# Nanobody variants against a Nitrosopumilus output domain-containing protein

The target is a Nitrosopumilus output domain-containing protein from Nitrososphaerota.

Target sequence: MDIDDVQIKKALVAFSIEKALLEMGEPVFQKVTEILKNDYNCYVPDCYDHPEYLKRVLADLYGNAHTAIISSIKESLREFSHQTPVQKFLVALE

Starting nanobody, numbered sequentially along the chain: QVQLQESGGGLVQAGGSLRLSCAASGSDLSFSLMGWYRQAPGKQREFVAISGLRFTEYAGSVKGRFTISRDNAKNTVYLQMNSLEPEDTAVYYCNVFIDGRQYWGQGTQVTVSA

Computed backbone of the complex, before any changes:
Amino acid sequence: MDIDDVQIKKALVAFSIEKALLEMGEPVFQKVTEILKNDYNCYVPDCYDHPEYLKRVLADLYGNAHTAIISSIKESLREFSHQTPVQKFLVALE
Amino acid sequence: QVQLQESGGGLVQAGGSLRLSCAASGSDLSFSLMGWYRQAPGKQREFVAISGLRFTEYAGSVKGRFTISRDNAKNTVYLQMNSLEPEDTAVYYCNVFIDGRQYWGQGTQVTVSA
């Protein structure tokens, strides 16, 4: 098993989402995660496989301002954006 | 820049417990992804545990026996290892992702005797 396995990539993506939301504040994190759970039965790590859920929630809650949150996620993943699973996740969020 | 120092390794009998610590200097790790990896002689380094800001993940072989935790005030991540088996014998490495960069510690030896 090497350090670039699927679990690590999922963890990096989950971390980037958490960081972006918590940087906006604990209430933002709580609201987004509540809606993901209630409407999609989705936890933050599951967004690796379902970036469309995250995008929809952010756009519905924050309109045009959601692009700032997406930009923060992209910056956190910058060093890994060339890896195919990470790249697919980032493209799906745009 | 960021430097990581593991401690708490040693020799322990099967069934015993150890607590590993990884103290960080050079940066505040409150917004970092922290983890533990291990490498047994002649084997590849493998994932053990990872802690995000609000989630944890474990390798299947250690789930239920090992617990990762963090103390952001002390800039430290821990690995509590219970019910140790000889197969857990390895050098354990601390890993941190922060600001898009990955940092590794020097490692601490854990040896579990039958």
């Amino acid at each position: 098993m090497d350090i670039d396995d699927v679990q690590i990539k999922k963890a990096l993506v989950a971390f980037s989402i958490e960081k972006a939301l918590l940087e906006m504040g604990e209430p933002v994190f709580q609201k987004v995660t509540e809606i993901l759970k209630n409407d999609y039965n989705c936890y933050v790590p599951d967004c690796y496989d379902h970036p469309e859920y995250l995008k929809r929630v952010l756009a519905d809650l924050y309109g045009n301002a959601h692009t700032a949150i997406i930009s923060s996620i992209k910056e956190s993943l910058r060093e890994f954006s060339h890896q195919t699973p990470v790249q697919k996740f980032l493209v799906a969020l745009e | 820049q960021v430097q990581l120092q593991e401690s708490g390794g040693g020799l322990v009998q099967a069934g015993g417990s150890l607590r590993l610590s990884c103290a960080a200097s050079g940066s505040d790790l409150s917004f970092s992804l922290m983890g533990w990896y291990r490498q047994a002689p002649g084997k590849q380094r493998e994932f053990v545990a990872i802690s995000g800001l609000r989630f944890t993940e474990y390798a299947g072989s250690v789930k239920g026996r090992f617990t990762i935790s963090r103390d952001n005030a002390k800039n430290t991540v821990y690995l509590q290892m219970n019910s140790l088996e000889p197969e857990d014998t390895a050098v354990y490495y601390c890993n941190v992702f922060i600001d898009g960069r990955q940092y590794w510690g020097q490692g601490t030896q854990v040896t579990v005797s039958a």

All structures and binding changes here come from computational predictions of the interface, not from measurement.

## CDR2 and the surface around target Glu18

The first variant changes binder Gly52 to Leu in CDR2 and Asp99 to Asn in CDR3. The pair is predicted to be very harmful. Originally, Gly52 grazes target Glu18 and Asp99 grazes target Arg78, but the variant cannot be placed reliably on the target. Leucine may not fit where glycine does, though neither mutation is tested alone. The starting design remains the running best.

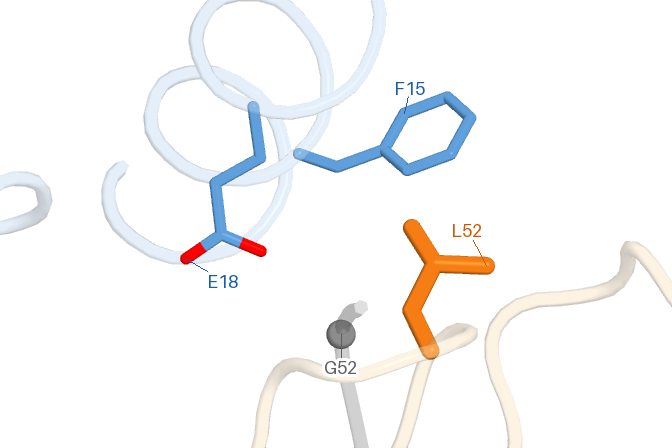
Binder Gly52 to Leu beside target Phe15 and Glu18, with the old residue gray, the new one orange and the target's residues blue. Dashes in these pictures mark polar contacts in a single prediction; some don't hold up in repeat predictions, and the text doesn't count them.

Mutating binder Phe31 to Glu in CDR1 and Phe55 to Leu in CDR2 is computed to be unfavorable. Phe31 rests against target Lys19, which Glu31 hardly reaches despite its opposite charge. Leu55 stays on target Glu18 but trades Ala11, Ala14, Phe15 and Pro45 for Phe29 and Val44. The loss of either aromatic ring could account for the decline.

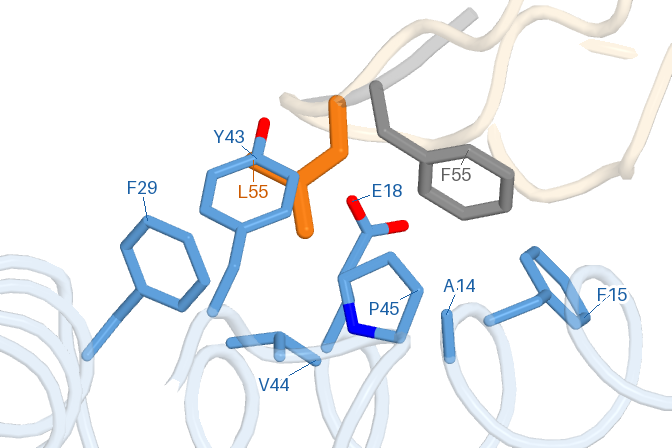
Binder Phe55 to Leu among target Ala14, Phe15, Glu18, Phe29, Val44 and Pro45.

Binder Gly52 to Asp with Arg54 to Leu, both in CDR2, is predicted to be strongly harmful. Arg54 lies against target Leu22 and Phe29 and forms a salt bridge with Glu26. Leucine cannot make that bridge, and Asp52 would put negative charge near target Glu18. These are only possible causes, since the variant has no dependable pose.

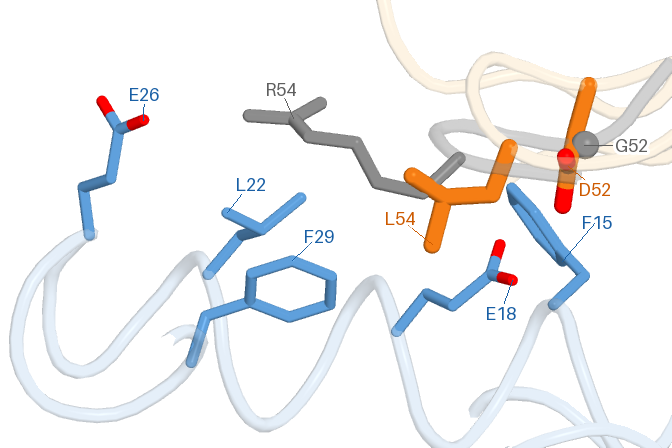
Binder Arg54 to Leu and Gly52 to Asp, with target Glu18, Leu22, Glu26 and Phe29.

A variant with binder Arg54 to Tyr and, in CDR3, Phe97 to Met is predicted to be harmless, with no gain. Tyr54 gives up the salt bridge but keeps the backbone hydrogen bond to target Glu18 and the packing against Leu22 and Phe29, suggesting that the bridge is dispensable. Met97 retains target Leu12 and loses Phe80. Neither mutation is kept.

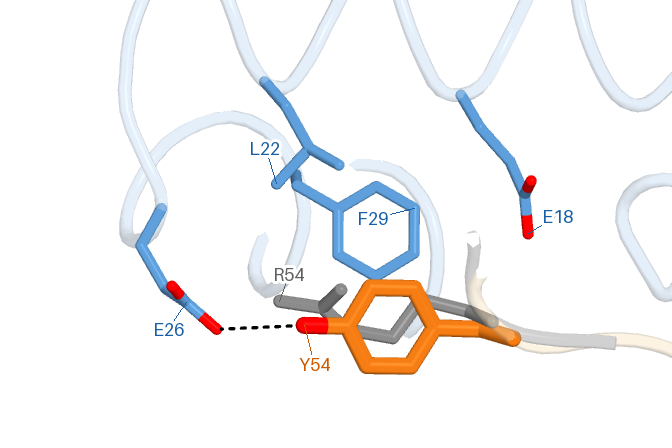
Binder Arg54 to Tyr near target Glu18, Leu22, Glu26 and Phe29.

Changing binder Phe55 to Tyr and Asp99 to Glu is computed to be neutral, so the running best stands. Tyr55 still covers target Ala11, Ala14 and Pro45, while a backbone hydrogen bond to Glu18 replaces the packing against Phe15 and Glu18. Glu99, like aspartate, only skims target Arg78. Both mutations conserve much of the original chemistry, which may be why little changes.

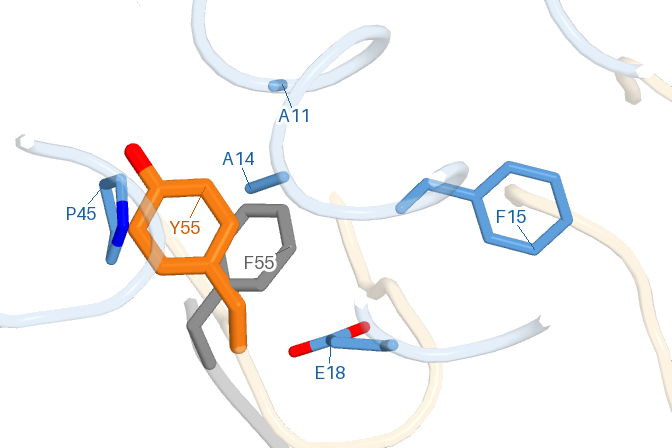
Binder Phe55 to Tyr with target Ala11, Ala14, Phe15, Glu18 and Pro45.

Binder Leu53 to Gln in CDR2, together with Gly100 to Arg in CDR3, is predicted to be harmless but no improvement, and is not kept. Polar Gln53 preserves the backbone hydrogen bond to target Glu18 but loses leucine's packing against Phe15, Glu18, Lys19 and Leu22. Arg100 makes a salt bridge with target Glu79, which glycine scarcely meets. A loss in one loop may offset a gain in the other.

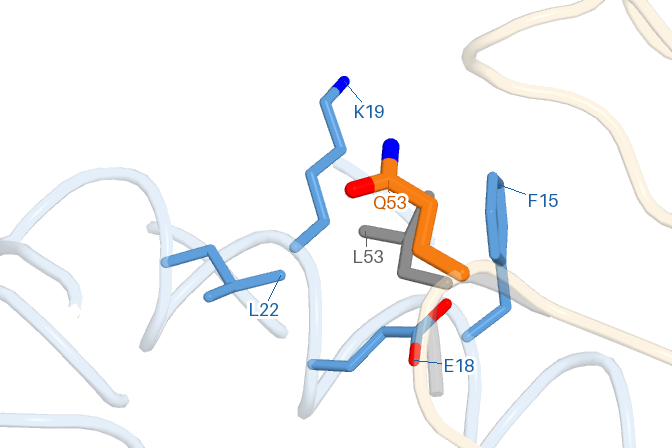
Binder Leu53 to Gln facing target Phe15, Glu18, Lys19 and Leu22.

## The patches around target Pro45 and Phe80

The next variant takes binder Phe55 to Trp and Gly100 to Val, and is predicted to be helpful. The larger Trp55 keeps all of phenylalanine's partners, adds target Tyr43 and hydrogen-bonds to Glu18. Val100 supplies a nonpolar side chain that meets target Glu79 and Phe80. As the pose shifts, binder Thr56 gains a backbone hydrogen bond to target Tyr43, and binder Glu57 reaches target Pro45. Fuller packing at either site could be responsible, and both mutations enter the running best.

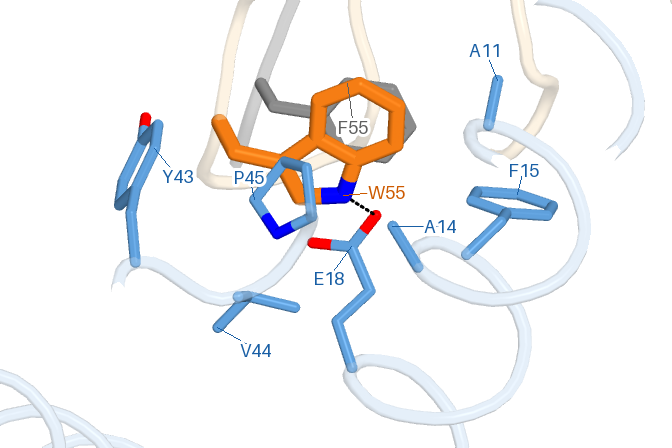
Binder Phe55 to Trp among target Ala11, Phe15, Glu18, Tyr43 and Pro45.

On this background, binder Leu53 to Ile with Phe97 to Tyr is computed to be unfavorable. Ile53 reproduces leucine's contacts, while Tyr97 holds target Leu12 and Phe80 but loses Ile8. The links from binder Thr56 and Glu57 to target Tyr43 and Pro45 also disappear, so part of the cost may lie away from the mutated sites.

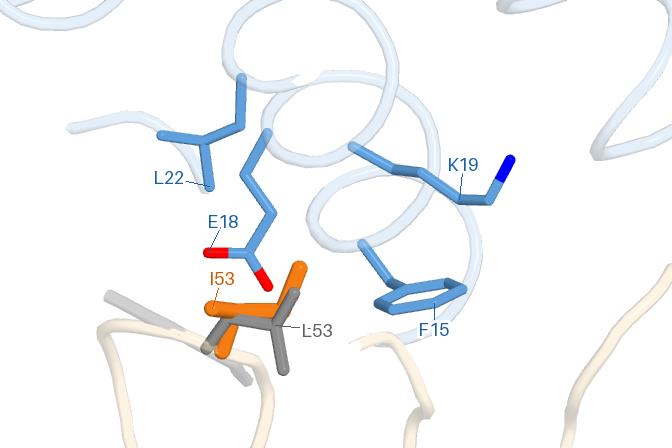
Binder Leu53 to Ile beside target Phe15, Glu18, Lys19 and Leu22.

Mutating binder Trp55 to Arg and Phe97 to Met is predicted to be very harmful. Of tryptophan's broad footprint, Arg55 retains only target Pro45, and Met97 lets go of target Ile8. The pose moves, and binder Thr56 and Glu57 lose their contacts. A flexible, charged side chain probably suits the largely nonpolar patch under binder position 55 poorly.

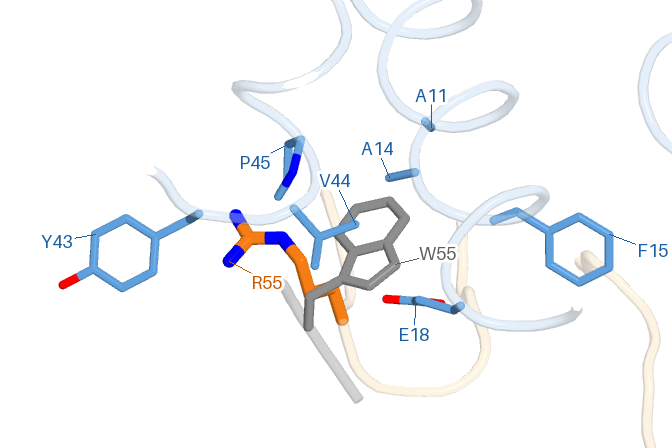
Binder Trp55 to Arg with target Ala11, Phe15, Glu18, Tyr43 and Pro45.

Binder Thr56 to Asp in CDR2 plus Gln102 to Tyr in CDR3 is computed to be highly unfavorable. Tyr102 finds target Phe80, whereas glutamine only brushes Asp2 and Ile8. Asp56, however, has no lasting contact: the backbone hydrogen bond to target Tyr43 is gone, as is nearby packing against Tyr43 and Pro45. Disturbing this edge of CDR2 seems to outweigh the added CDR3 contacts.

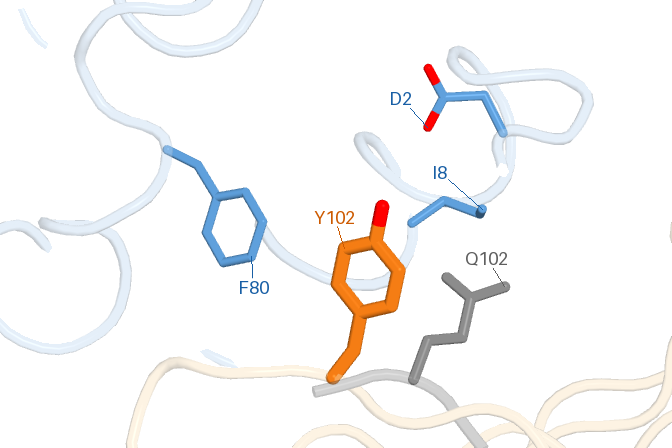
Binder Gln102 to Tyr near target Asp2, Ile8 and Phe80.

With binder Leu53 to Phe and Trp55 to Val, the variant is predicted to be strongly harmful. Phe53 keeps target Glu18 and Leu22 but loses Phe15. The small Val55 touches only target Val44 and Pro45, giving up the helix face from Ala11 to Glu18. A ring at binder position 53 apparently cannot stand in for one at 55.

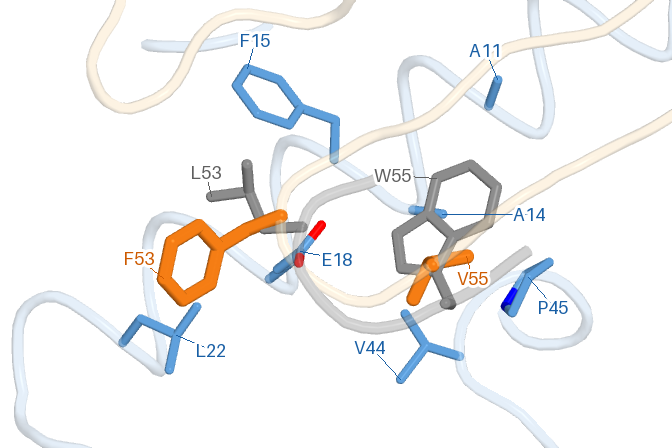
Binder Trp55 to Val and Leu53 to Phe, with target Phe15, Glu18, Leu22, Val44 and Pro45.

Changing binder Glu57 to Ala in CDR2 and Phe97 to Ile is computed to be very unfavorable. Ala57 no longer reaches target Pro45, and Ile97 keeps target Leu12 but loses Ile8 and Phe80. Binder Thr56 also loses its bond to target Tyr43. Smaller side chains likely thin the interface in both patches at once.

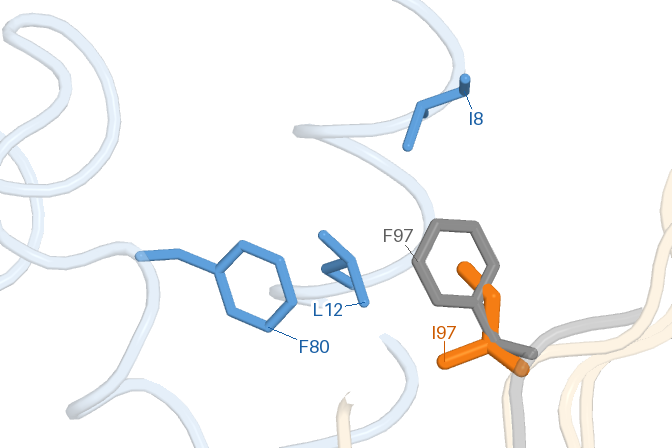
Binder Phe97 to Ile beside target Ile8, Leu12 and Phe80.

Binder Trp55 to Tyr with Phe97 to Tyr is predicted to be helpful, and becomes the running best. Tyr55 covers less than tryptophan, resting on target Ala11, Ala14 and Pro45 with a backbone hydrogen bond to Glu18. Tyr97 exchanges target Ile8 for Phe15 and hydrogen-bonds to the backbone of Ser76. The pose shifts, bringing binder Phe31 and Leu53 onto target Lys19 while binder Thr56 and Glu57 leave target Tyr43 and Pro45. Tyr97 lacks the Ser76 bond in the earlier variant with Ile53 and Trp55, so its value may depend on how the nanobody sits.

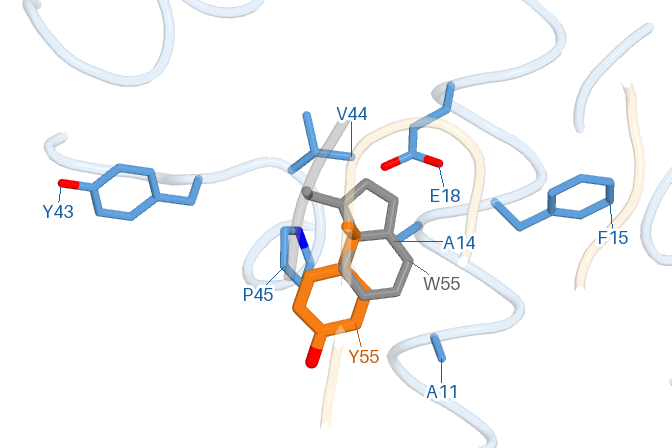
Binder Trp55 to Tyr among target Ala11, Ala14, Glu18, Tyr43 and Pro45.

## CDR1, CDR3 and the CDR2 loop

A variant with binder Leu29 to Phe in CDR1 and Val100 to Gly is computed to be unfavorable. Neither residue at position 29 stays in contact with the target. Val100 now lies against target Arg78 and Glu79, whereas glycine only grazes Glu79. That lost packing is the likelier cause, although an indirect effect of Phe29 cannot be excluded.

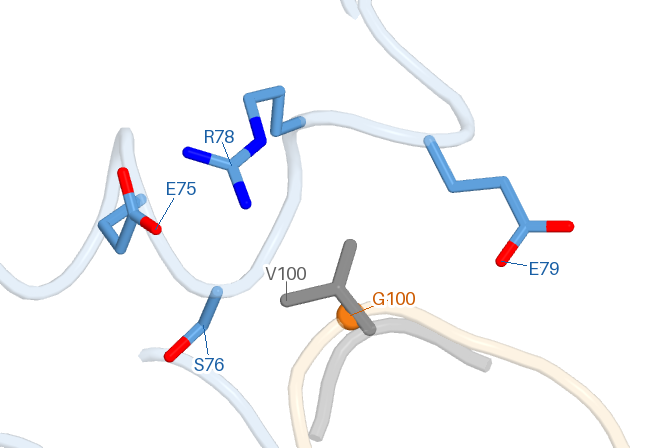
Binder Val100 to Gly near target Glu75, Ser76, Arg78 and Glu79.

Mutating binder Phe31 to Met and Arg54 to Ser is predicted to be harmful. Met31 holds target Lys19 but loses Glu23. Ser54 adds a hydrogen bond to target Glu18, yet gives up Leu22, Phe29 and the Glu26 salt bridge. Because the earlier Tyr54 variant tolerates losing the bridge, reduced packing seems the better explanation.

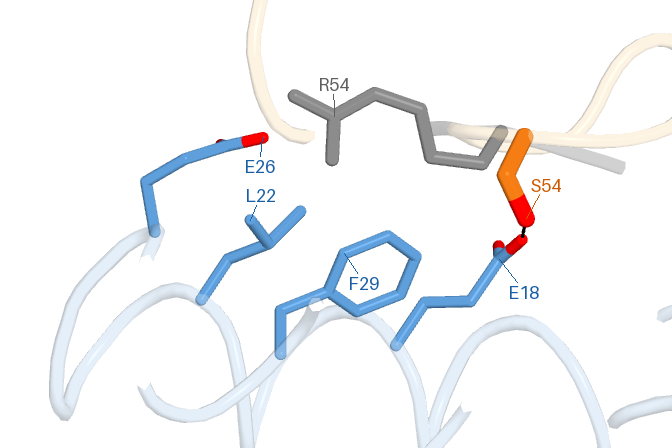
Binder Arg54 to Ser with target Glu18, Leu22, Glu26 and Phe29.

Binder Gly52 to His with Tyr55 to Val is computed to be highly unfavorable. No trustworthy pose emerges, so the new contacts are unknown. Valine removes the ring that covers target Ala11, Ala14 and Pro45, and histidine adds bulk near target Glu18. Like the Leu52 and Asp52 variants, this one suggests that the loop needs glycine's small size or backbone flexibility.

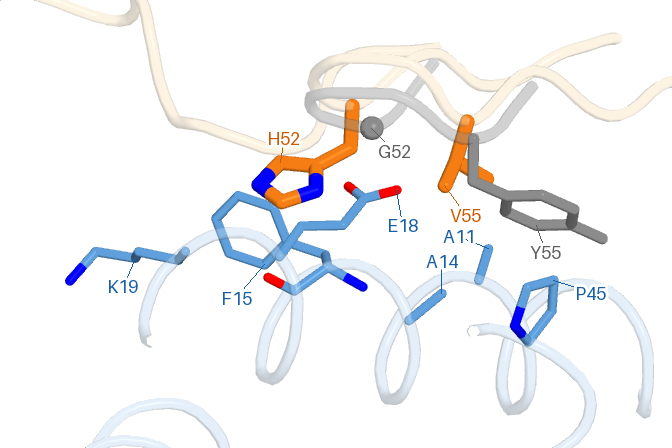
Binder Tyr55 to Val and Gly52 to His, laid onto the earlier design's pose beside target Ala11, Phe15, Glu18 and Pro45.

Changing binder Tyr55 to Lys and, in CDR3, Asn95 to Gly is predicted to be very harmful. Asn95 has only a glancing contact with target Met1, while Tyr55 sits on the target's nonpolar Ala11, Ala14 and Pro45. Lysine may suit that patch poorly, and glycine could loosen CDR3. The variant's placement is too uncertain for contacts to settle the matter.

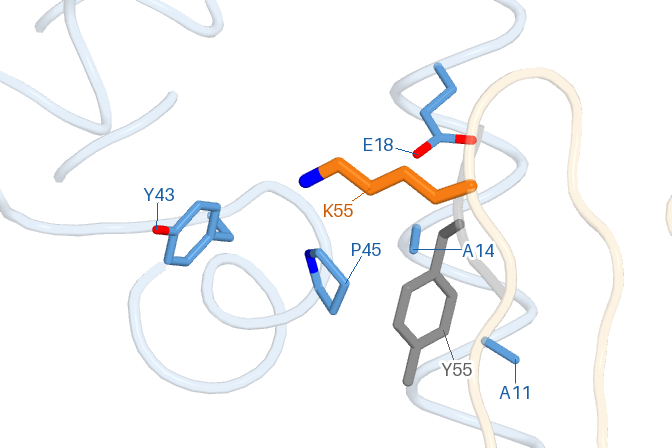
Binder Tyr55 to Lys near target Ala11, Ala14, Glu18, Tyr43 and Pro45.

Binder Leu53 to Ile with Glu57 to Phe is computed to be favorable, and both mutations are kept. Ile53 matches leucine's contacts with target Phe15, Glu18, Lys19 and Leu22. Phe57 replaces a hydrogen bond to target Gln7 with packing against Lys10, Ala11 and Pro45. Nearby, binder Tyr55 leaves target Ala11 and Ala14 and gains packing against Glu18 and Val44, while binder Tyr97 loses target Leu12. The new ring is the most visible explanation, though it is not tested alone.

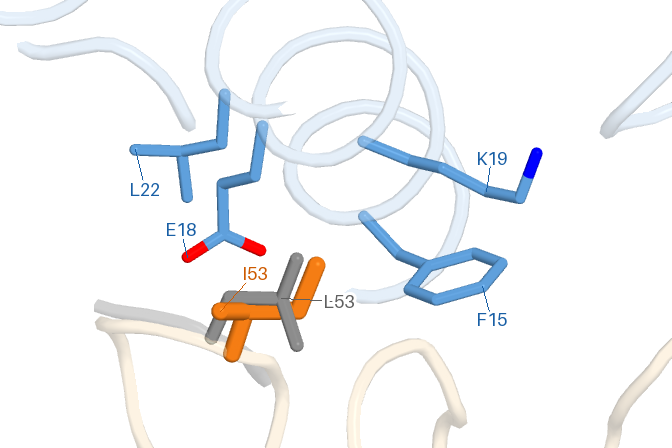
Binder Leu53 to Ile facing target Phe15, Glu18, Lys19 and Leu22.

## The whole interface

This last variant is the best overall. Relative to the start, it carries Leu53 to Ile, Phe55 to Tyr, Glu57 to Phe, Phe97 to Tyr and Gly100 to Val. Together these mutations are computed to be strongly favorable, and the interface is predicted with confidence.

Final nanobody: QVQLQESGGGLVQAGGSLRLSCAASGSDLSFSLMGWYRQAPGKQREFVAISGIRYTFYAGSVKGRFTISRDNAKNTVYLQMNSLEPEDTAVYYCNVYIDVRQYWGQGTQVTVSA

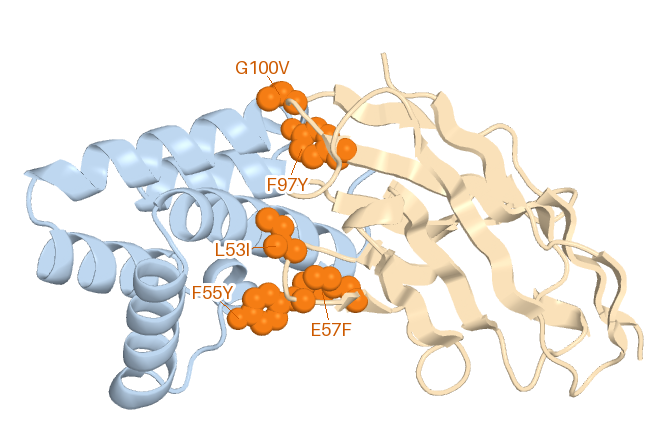
The whole final complex, with the target pale blue, the binder pale orange and the side chains that differ from the start as orange spheres.

The predictions favor a binder whose CDR2 covers the target from the Glu18 helix to Pro45. That means aliphatic Leu or Ile at binder position 53, a large residue such as Arg or Tyr at 54 to reach target Leu22 and Phe29, and aromatic rings at binder positions 55 and 57. Backbone hydrogen bonds tie binder residues 53 to 55 to target Glu18.

In CDR3, they favor an aromatic residue at 97 against target Phe80, with Tyr able to bond to target Ser76 in a suitable pose, and a side chain such as Val at binder position 100 beside target Glu79. In CDR1, the best design keeps Phe31 against target Lys19.

The predictions disfavor variants that replace binder Gly52, put an aliphatic or positively charged residue at 55, introduce Asp at 56, or shrink 57 and 97 together. An added salt bridge or hydrogen bond brings no net predicted gain in the Arg100 and Ser54 variants, which also lose packing. Since every variant carries two mutations, these preferences are inferences, and the best supported are glycine at binder position 52 and an aromatic ring at 55.